Nanobody variants against a helix-turn-helix transcriptional regulator

Target, a regulator from the Patescibacteria group (possibly a single domain): MQTQLSLGQKIRYARRSLGMSQKELGEMLNLSDKAVSAYEVGRAVPPIETLKDISKFTSKPMSYFINESTKTEQTIAEKIASIEEELRQIKEMLSNQENS

Starting nanobody: QVQLVESGGGSVQAGGSLRLSCAASGNISSLLNIGWFRQAPGKEREGVAALYLPGSFPYYADSVKGRFTVSLDNAKNTVYLQMNSLKPEDTALYYCAARRIGSPGGGSLFFSADYWGQGTQVTVSA

Predicted structure:
């Protein structure tokens, strides 16, 4: 499915969200930029210890990388939070306007 | 905006120690890296030691490994550079510097910085 993210795509998105180059992430991992690129495009699979470091350096939990997930699932949680905030605001408006 | 204020510079004889402090204020939750650069007279500015803030992961230039230690006091939002076994070659103006999350990266070993302190002088006599 086009909405499914590969492990490599998850690594790339996590890195890019921080503004890191492949070379910078590679330096943190003690790896070349070519090794990082290989992980991101799926030519190689990082060892579990490397993936733990990626999780740490990108502030994404291991579950983000290991579990099947999509951008849609992440967006749904954000939408729920937004709806909850709107409901809170509507309740406040009703209290202020005497149920107008 | 982030403001960085260094302190702790001074003069010391070779083999001595100094500790530099960098107090960070403002929107510090927006920072990815914070660390130390130095510039000796007639030389280009170089990275010394930095803390990658996710997980508080330290990293160092080869010339200072084993002698310098970077650390963070989260309660004071202050980054320290403990400098031991100082050499005359360590004489420089030392800058605290920081990079925002999402800001494009710079060089290969050390980050491109968005915020800079004024610098504190370290002088090591033979």
């Amino acid at each position: 499915m086009q909405t499914q993210l590969s492990l490599g795509q998850k690594i790339r998105y996590a890195r890019r969200s921080l503004g890191m180059s492949q070379k910078e992430l590679g330096e943190m991992l003690n790896l070349s930029d070519k090794a990082v690129s290989a992980y991101e495009v799926g030519r190689a699979v990082p060892p579990i210890e490397t993936l733990k470091d990626i999780s740490k350096f990108t502030s994404k939990p291991m579950s983000y990388f290991i579990n099947e997930s999509t951008k849609t699932e992440q967006t749904i949680a954000e939408k729920i939070a937004s709806i909850e905030e709107e409901l809170r605001q509507i309740k406040e408006m009703l209290s202020n306007q005497e149920n107008s | 905006q982030v403001q960085l204020v260094e302190s702790g510079g001074g003069s010391v004889q070779a083999g001595g120690s100094l500790r530099l402090s960098c107090a960070a204020s403002g929107n510090i939750s927006s920072l990815l890296n914070i660390g130390w650069f130095r510039q000796a007279p007639g030389k280009e500015r170089e990275g010394v030691a930095a803390l990658y803030l996710p997980g508080s992961f330290p990293y160092y230039a080869d010339s200072v490994k084993g002698r310098f230690t970077v650390s963070l006091d989260n309660a004071k939002n202050t980054v320290y550079l403990q400098m031991n076994s100082l050499k005359p070659e360590d004489t420089a103006l030392y800058y605290c510097a920081a990079r925002r999350i999402g800001s494009p990266g710079g060089g290969s070993l050390f980050f491109s910085a968005d915020y800079w302190g004024q610098g504190t002088q370290v002088t090591v006599s033979a």

The target site comprises Ser17, Leu18, Lys23, Glu24, Glu27, Met28, Lys56 and Phe57 in helices, and Gly19, Met20, Ser21 and Ser59 in loops. Numbering is sequential along each chain, with no antibody scheme applied. All structures and binding outcomes here are computed, and none is measured. The starting nanobody, which the model cannot place reliably on the target, is the initial best design so far.

Variant 1. The mutation is Tyr59 to Asp in CDR2, where the tyrosine has no assignable contacts. It is predicted to diminish binding. Placement remains uncertain, so the cost of trading a ring for a short acid has no structural explanation.

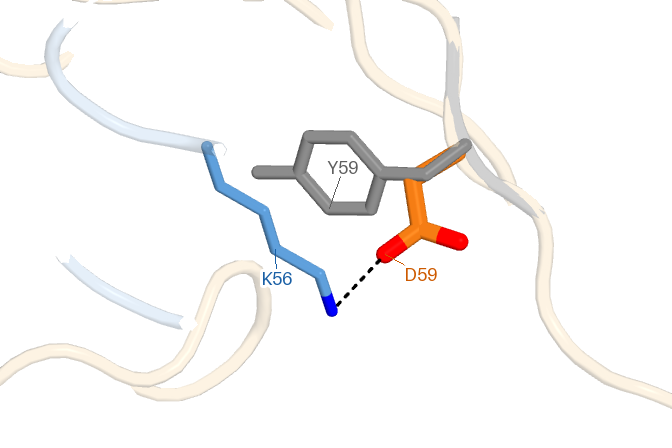
Tyr59 to Asp with target Lys56, showing the old side chain in gray, the new one in orange and target residues in blue. Here and below, any dashes link polar atoms that lie close in one sampled model; the description keeps to bonds found in a majority of the models.

Variant 2. In CDR3, Phe111, also without known partners, is mutated to Ile. The change is predicted to be tolerated, with no real gain, and is not kept. Ile111 makes no consistent target contact, which may explain why either hydrophobic residue serves.

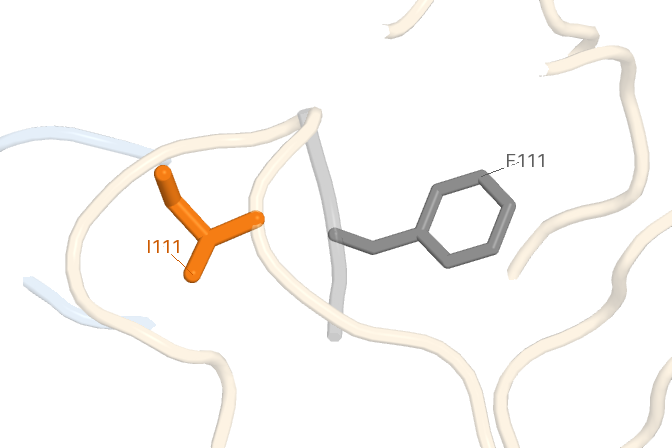
Phe111 to Ile, with no target residue near enough to draw.

Variant 3. Tyr52 to Asp replaces another CDR2 tyrosine whose contacts are undefined. This variant underperforms in silico. Its position on the target is again unresolved, leaving the cause open.

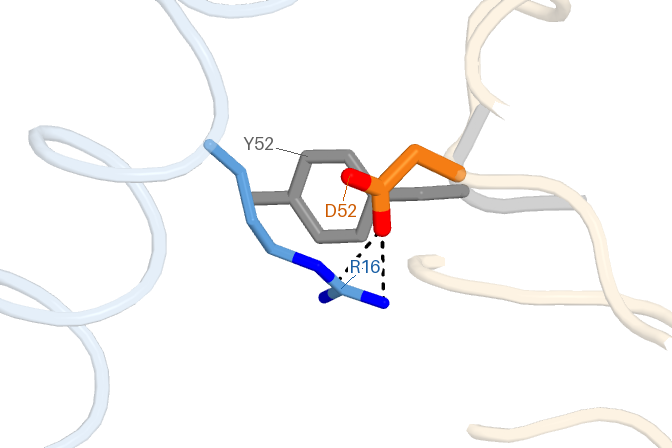
Tyr52 to Asp, shown with target Arg16.

Variant 4. The same unplaced residue is changed from Tyr52 to Thr. Predicted binding is essentially unchanged, and the tyrosine stays. No dependable pose emerges, but the contrast with Asp suggests that negative charge is more troublesome here than a smaller side chain.

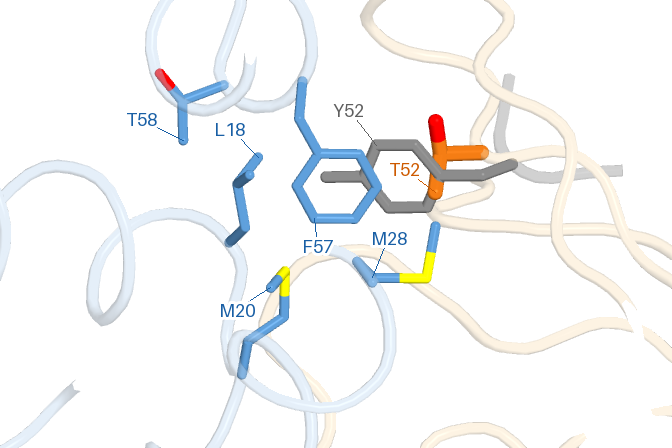
Tyr52 to Thr, with target Leu18, Met20, Met28, Phe57 and Thr58.

Variant 5. Leu32 to Gly removes a CDR1 side chain with no established partner. The result is expected to be a weaker binder. The complex is still too uncertain to interpret, although glycine could both sacrifice hydrophobic surface and loosen the loop.

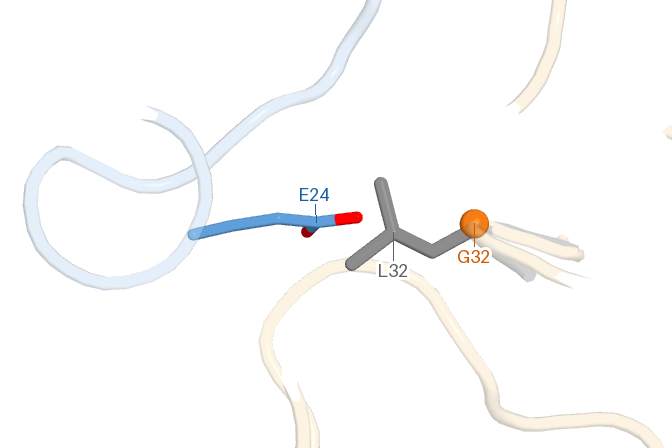
Leu32 to Gly, shown with target Glu24.

Variant 6. Pro54 to Glu alters CDR2 at a residue whose contacts are likewise unknown. By the model, this nanobody is less likely to bind. It finds no well-defined position, so no particular contact can be blamed.

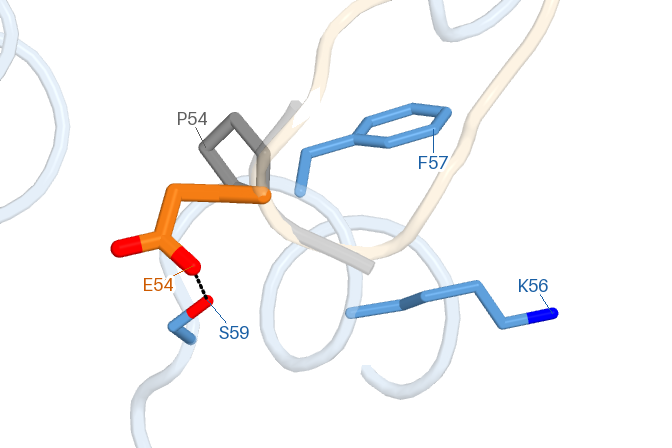
Pro54 to Glu, with target Lys56, Phe57 and Ser59.

Variant 7. The same proline, still without assigned contacts, is mutated from Pro54 to Ala. This is predicted to boost binding, and the variant becomes the best design so far. The nanobody now has an interpretable pose, with Ala54 resting against target Phe57. Since Glu also removes the proline without helping, the benefit probably depends on a small nonpolar group fitting beside that ring.

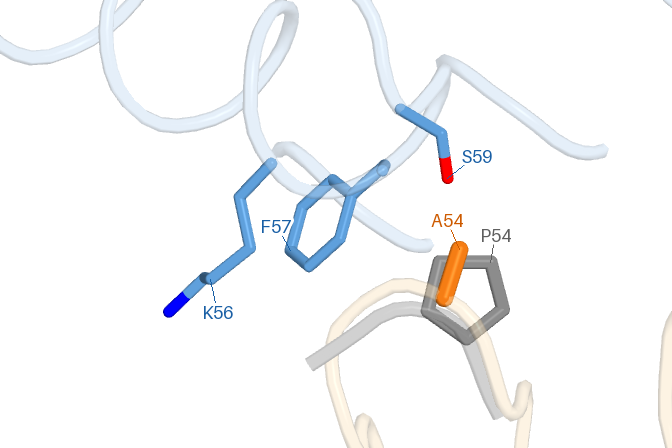
Pro54 to Ala, with target Lys56, Phe57 and Ser59.

Variant 8. On the Ala54 background, Pro104 to Tyr changes a CDR3 residue that grazes target Gly19. The variant underperforms in silico and is set aside. Tyr104 also only brushes Gly19, while the nanobody shifts on the target. The ring may disturb this arrangement without earning compensating contacts.

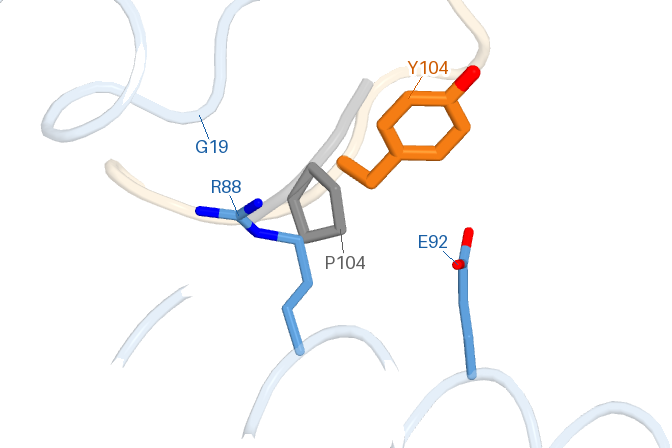
Pro104 to Tyr, with target Gly19, Arg88 and Glu92.

Variant 9. Gly102 to Thr adds a side chain to a CDR3 residue whose backbone hydrogen-bonds to that of target Leu18. The mutation is predicted to be severely damaging. The defined pose is lost, perhaps because this close backbone approach leaves no room for a branched side chain.

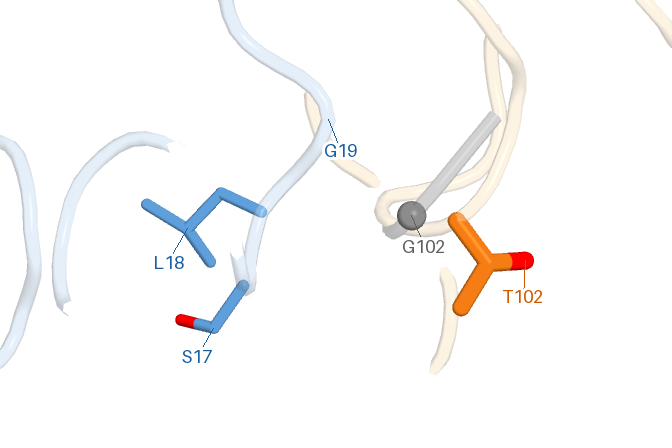
Gly102 to Thr, with target Ser17, Leu18 and Gly19.

Variant 10. Gly102 to Gln puts a longer, more flexible residue at the same backbone link to target Leu18. A much weaker binder is expected. The model again cannot settle on a placement. Similar results from two different shapes suggest that the position needs glycine's tiny size or its backbone freedom.

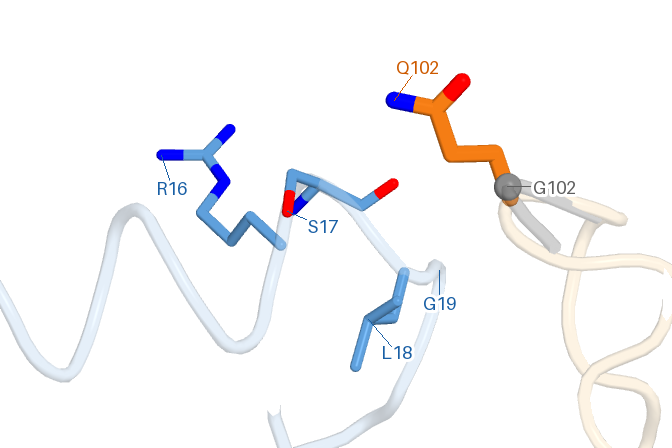
Gly102 to Gln, with target Arg16, Ser17, Leu18 and Gly19.

Variant 11. Binder Phe57, in CDR2, lies against target Met28 and target Phe57 and is mutated to Leu. This is predicted to diminish binding. The pose becomes unreliable. Leucine is also hydrophobic, but it may not cover this patch as well as a flat aromatic ring.

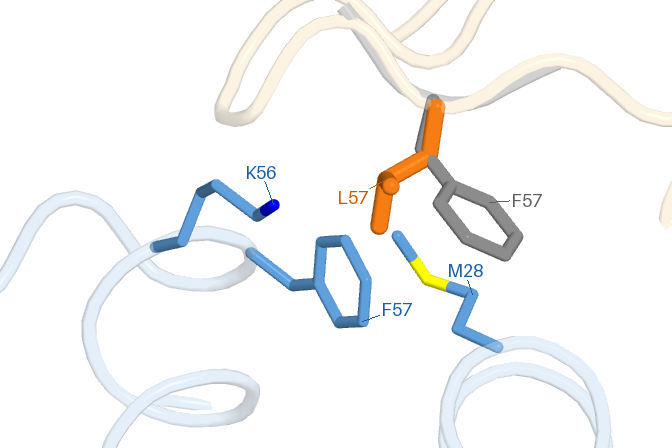
Binder Phe57 to Leu, with target Met28, Lys56 and Phe57.

Variant 12. Leu109 to Arg replaces a CDR3 side chain that contacts target Lys23, Glu24 and Glu27. The variant outperforms the best design so far in silico and takes its place. Arg109 touches only Glu24, while neighboring binder Phe110 moves onto all three residues. The gain may come from this rearrangement, since a phenyl ring can lie across the carbon-rich stems of charged side chains. Positive charge may also suit the acidic surface, though Arg109 shows no salt bridge.

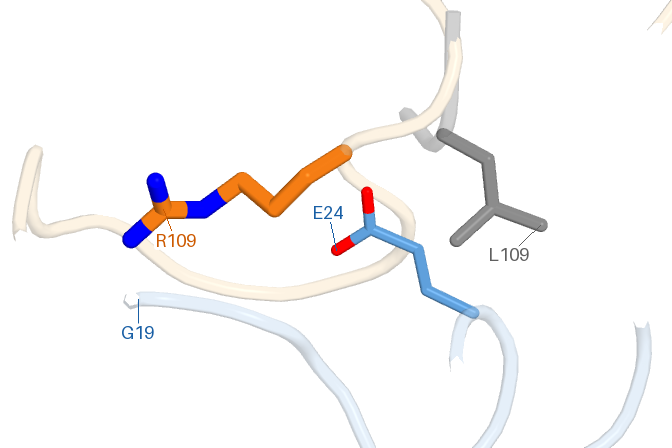
Leu109 to Arg, with target Gly19 and Glu24.

Variant 13. With Ala54 and Arg109 in place, Phe110 to Tyr adds a hydroxyl to the ring covering target Lys23, Glu24 and Glu27. The model finds this variant far less likely to bind. Tyr110 keeps both glutamates but loses Lys23. In CDR2, Ala54 parts from target Phe57, and binder Phe57 from target Glu27. The polar tip apparently fits poorly enough to unsettle other parts of the interface.

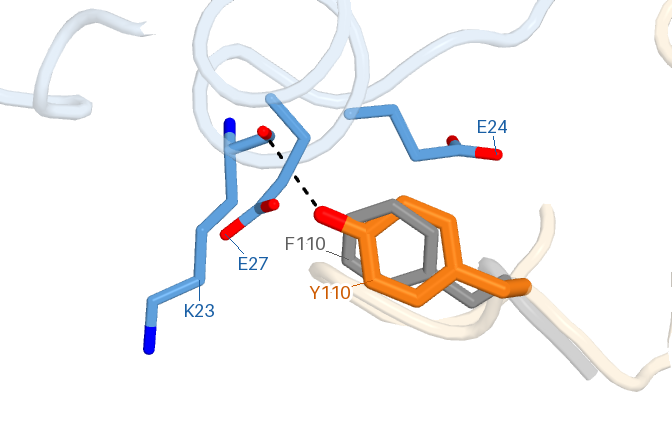
Phe110 to Tyr, with target Lys23, Glu24 and Glu27.

Variant 14. Pro104 to Tyr is now made alongside Ala54 and Arg109, a background in which the proline has no persistent target contact. It is predicted to be advantageous and is carried into the best design so far. Tyr104 only skims target Gly19, but binder Ser108 gains contact with target Lys23. The effect is probably indirect, through the shape of CDR3. Variant 8 had the opposite outcome and lacked only Arg109, so the value of this mutation depends on the rest of the loop.

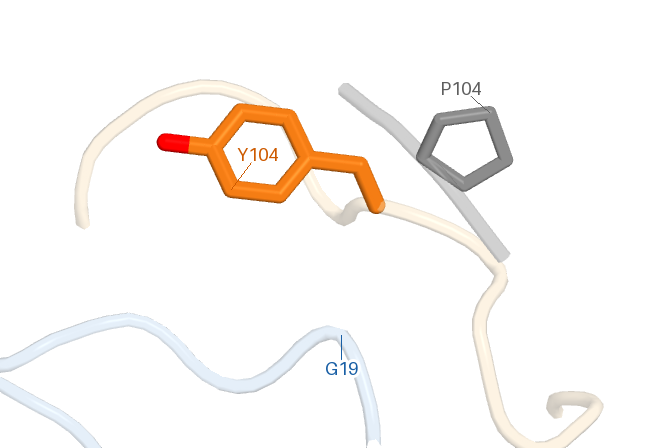
Pro104 to Tyr in the Arg109 background, with target Gly19.

Variant 15. Binder Phe57, now touching target Glu27, Met28 and Phe57, is mutated to Tyr. The variant is expected to be a weaker binder. Tyr57 retains those contacts and adds hydrogen bonds to the backbone and side chain of Glu27, but binder Ser108 loses target Lys23. The new bonds may not repay the cost of desolvating polar groups and disturbing CDR3. With the Leu result, this suggests a preference for an unsubstituted aromatic ring.

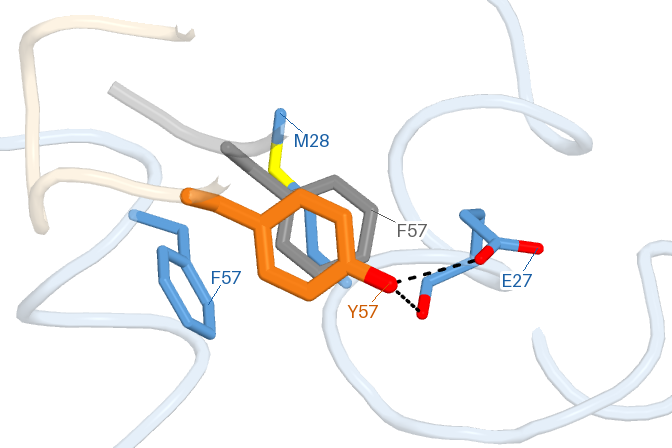
Binder Phe57 to Tyr, with target Glu27, Met28 and Phe57.

Variant 16. Phe110 to Lys puts a positive charge where the ring meets target Lys23, Glu24 and Glu27. The mutation is predicted to diminish binding sharply. No credible pose remains. Any attraction to the glutamates seems insufficient to replace the ring's packing.

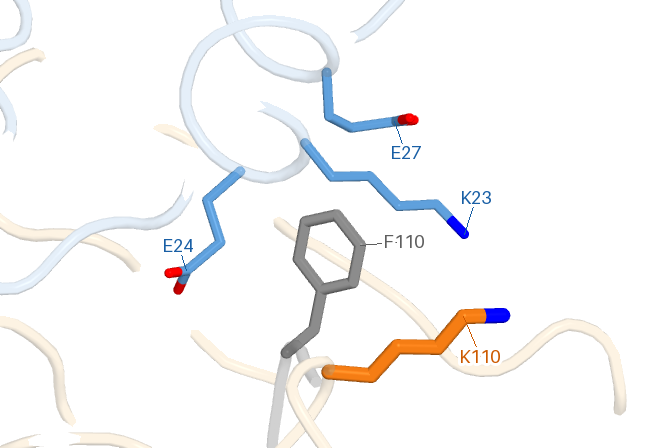
Phe110 to Lys, with target Lys23, Glu24 and Glu27.

Variant 17. Phe110 to Glu presents the opposite charge to the same three target residues. It underperforms by a wide margin in silico. The nanobody again loses its defined placement. Repulsion from the glutamates may contribute, but the Tyr and Lys results point to a broader need for a nonpolar ring.

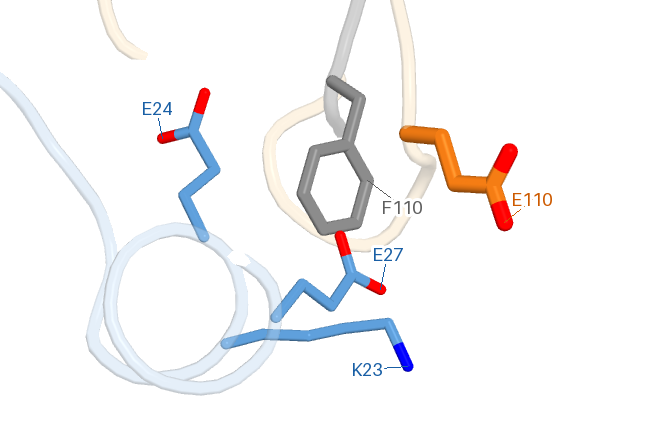
Phe110 to Glu, with target Lys23, Glu24 and Glu27.

The best design overall is variant 14, which combines Pro54 to Ala, Leu109 to Arg and Pro104 to Tyr. It is predicted to bind far better than the start, with moderate confidence in the modelled interface.

Final nanobody: QVQLVESGGGSVQAGGSLRLSCAASGNISSLLNIGWFRQAPGKEREGVAALYLAGSFPYYADSVKGRFTVSLDNAKNTVYLQMNSLKPEDTALYYCAARRIGSYGGGSRFFSADYWGQGTQVTVSA

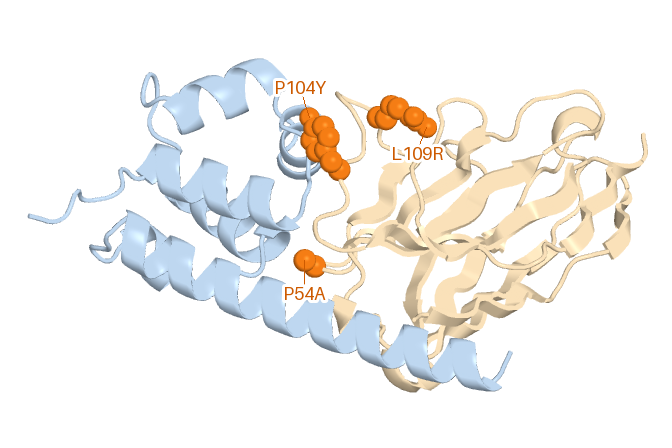
The final complex, with the target in pale blue, the binder in pale orange and side chains that differ from the start as orange spheres.

For this target, the predictions favor two phenylalanines: binder Phe110 across target Lys23, Glu24 and Glu27, and binder Phe57 against target Glu27, Met28 and Phe57. They also favor a small nonpolar residue at binder position 54, beside target Phe57, and glycine at 102 for the backbone hydrogen bond to target Leu18. Arg109 appears to help by letting Phe110 reach the surface, and Tyr104 helps only in its presence.

Other modelled contacts complete the interface, though their side-chain requirements are less tested. Binder Tyr52 packs against target Met20, Glu24 and Met28 and hydrogen-bonds to Glu24. Binder Arg99 forms a salt bridge with Glu24 and a hydrogen bond to the Gly19 backbone. Binder Leu32, Tyr59, Ile101 and Ser108 meet target Met20, Glu27, Leu18 and Lys23, respectively.

The predictions disfavor a side chain at binder position 102, a hydroxyl on either key phenylalanine, leucine at 57 and either charge at 110. Acidic residues at 52, 54 and 59 and glycine at 32 are also disfavored, although that evidence comes from designs without a reliable pose.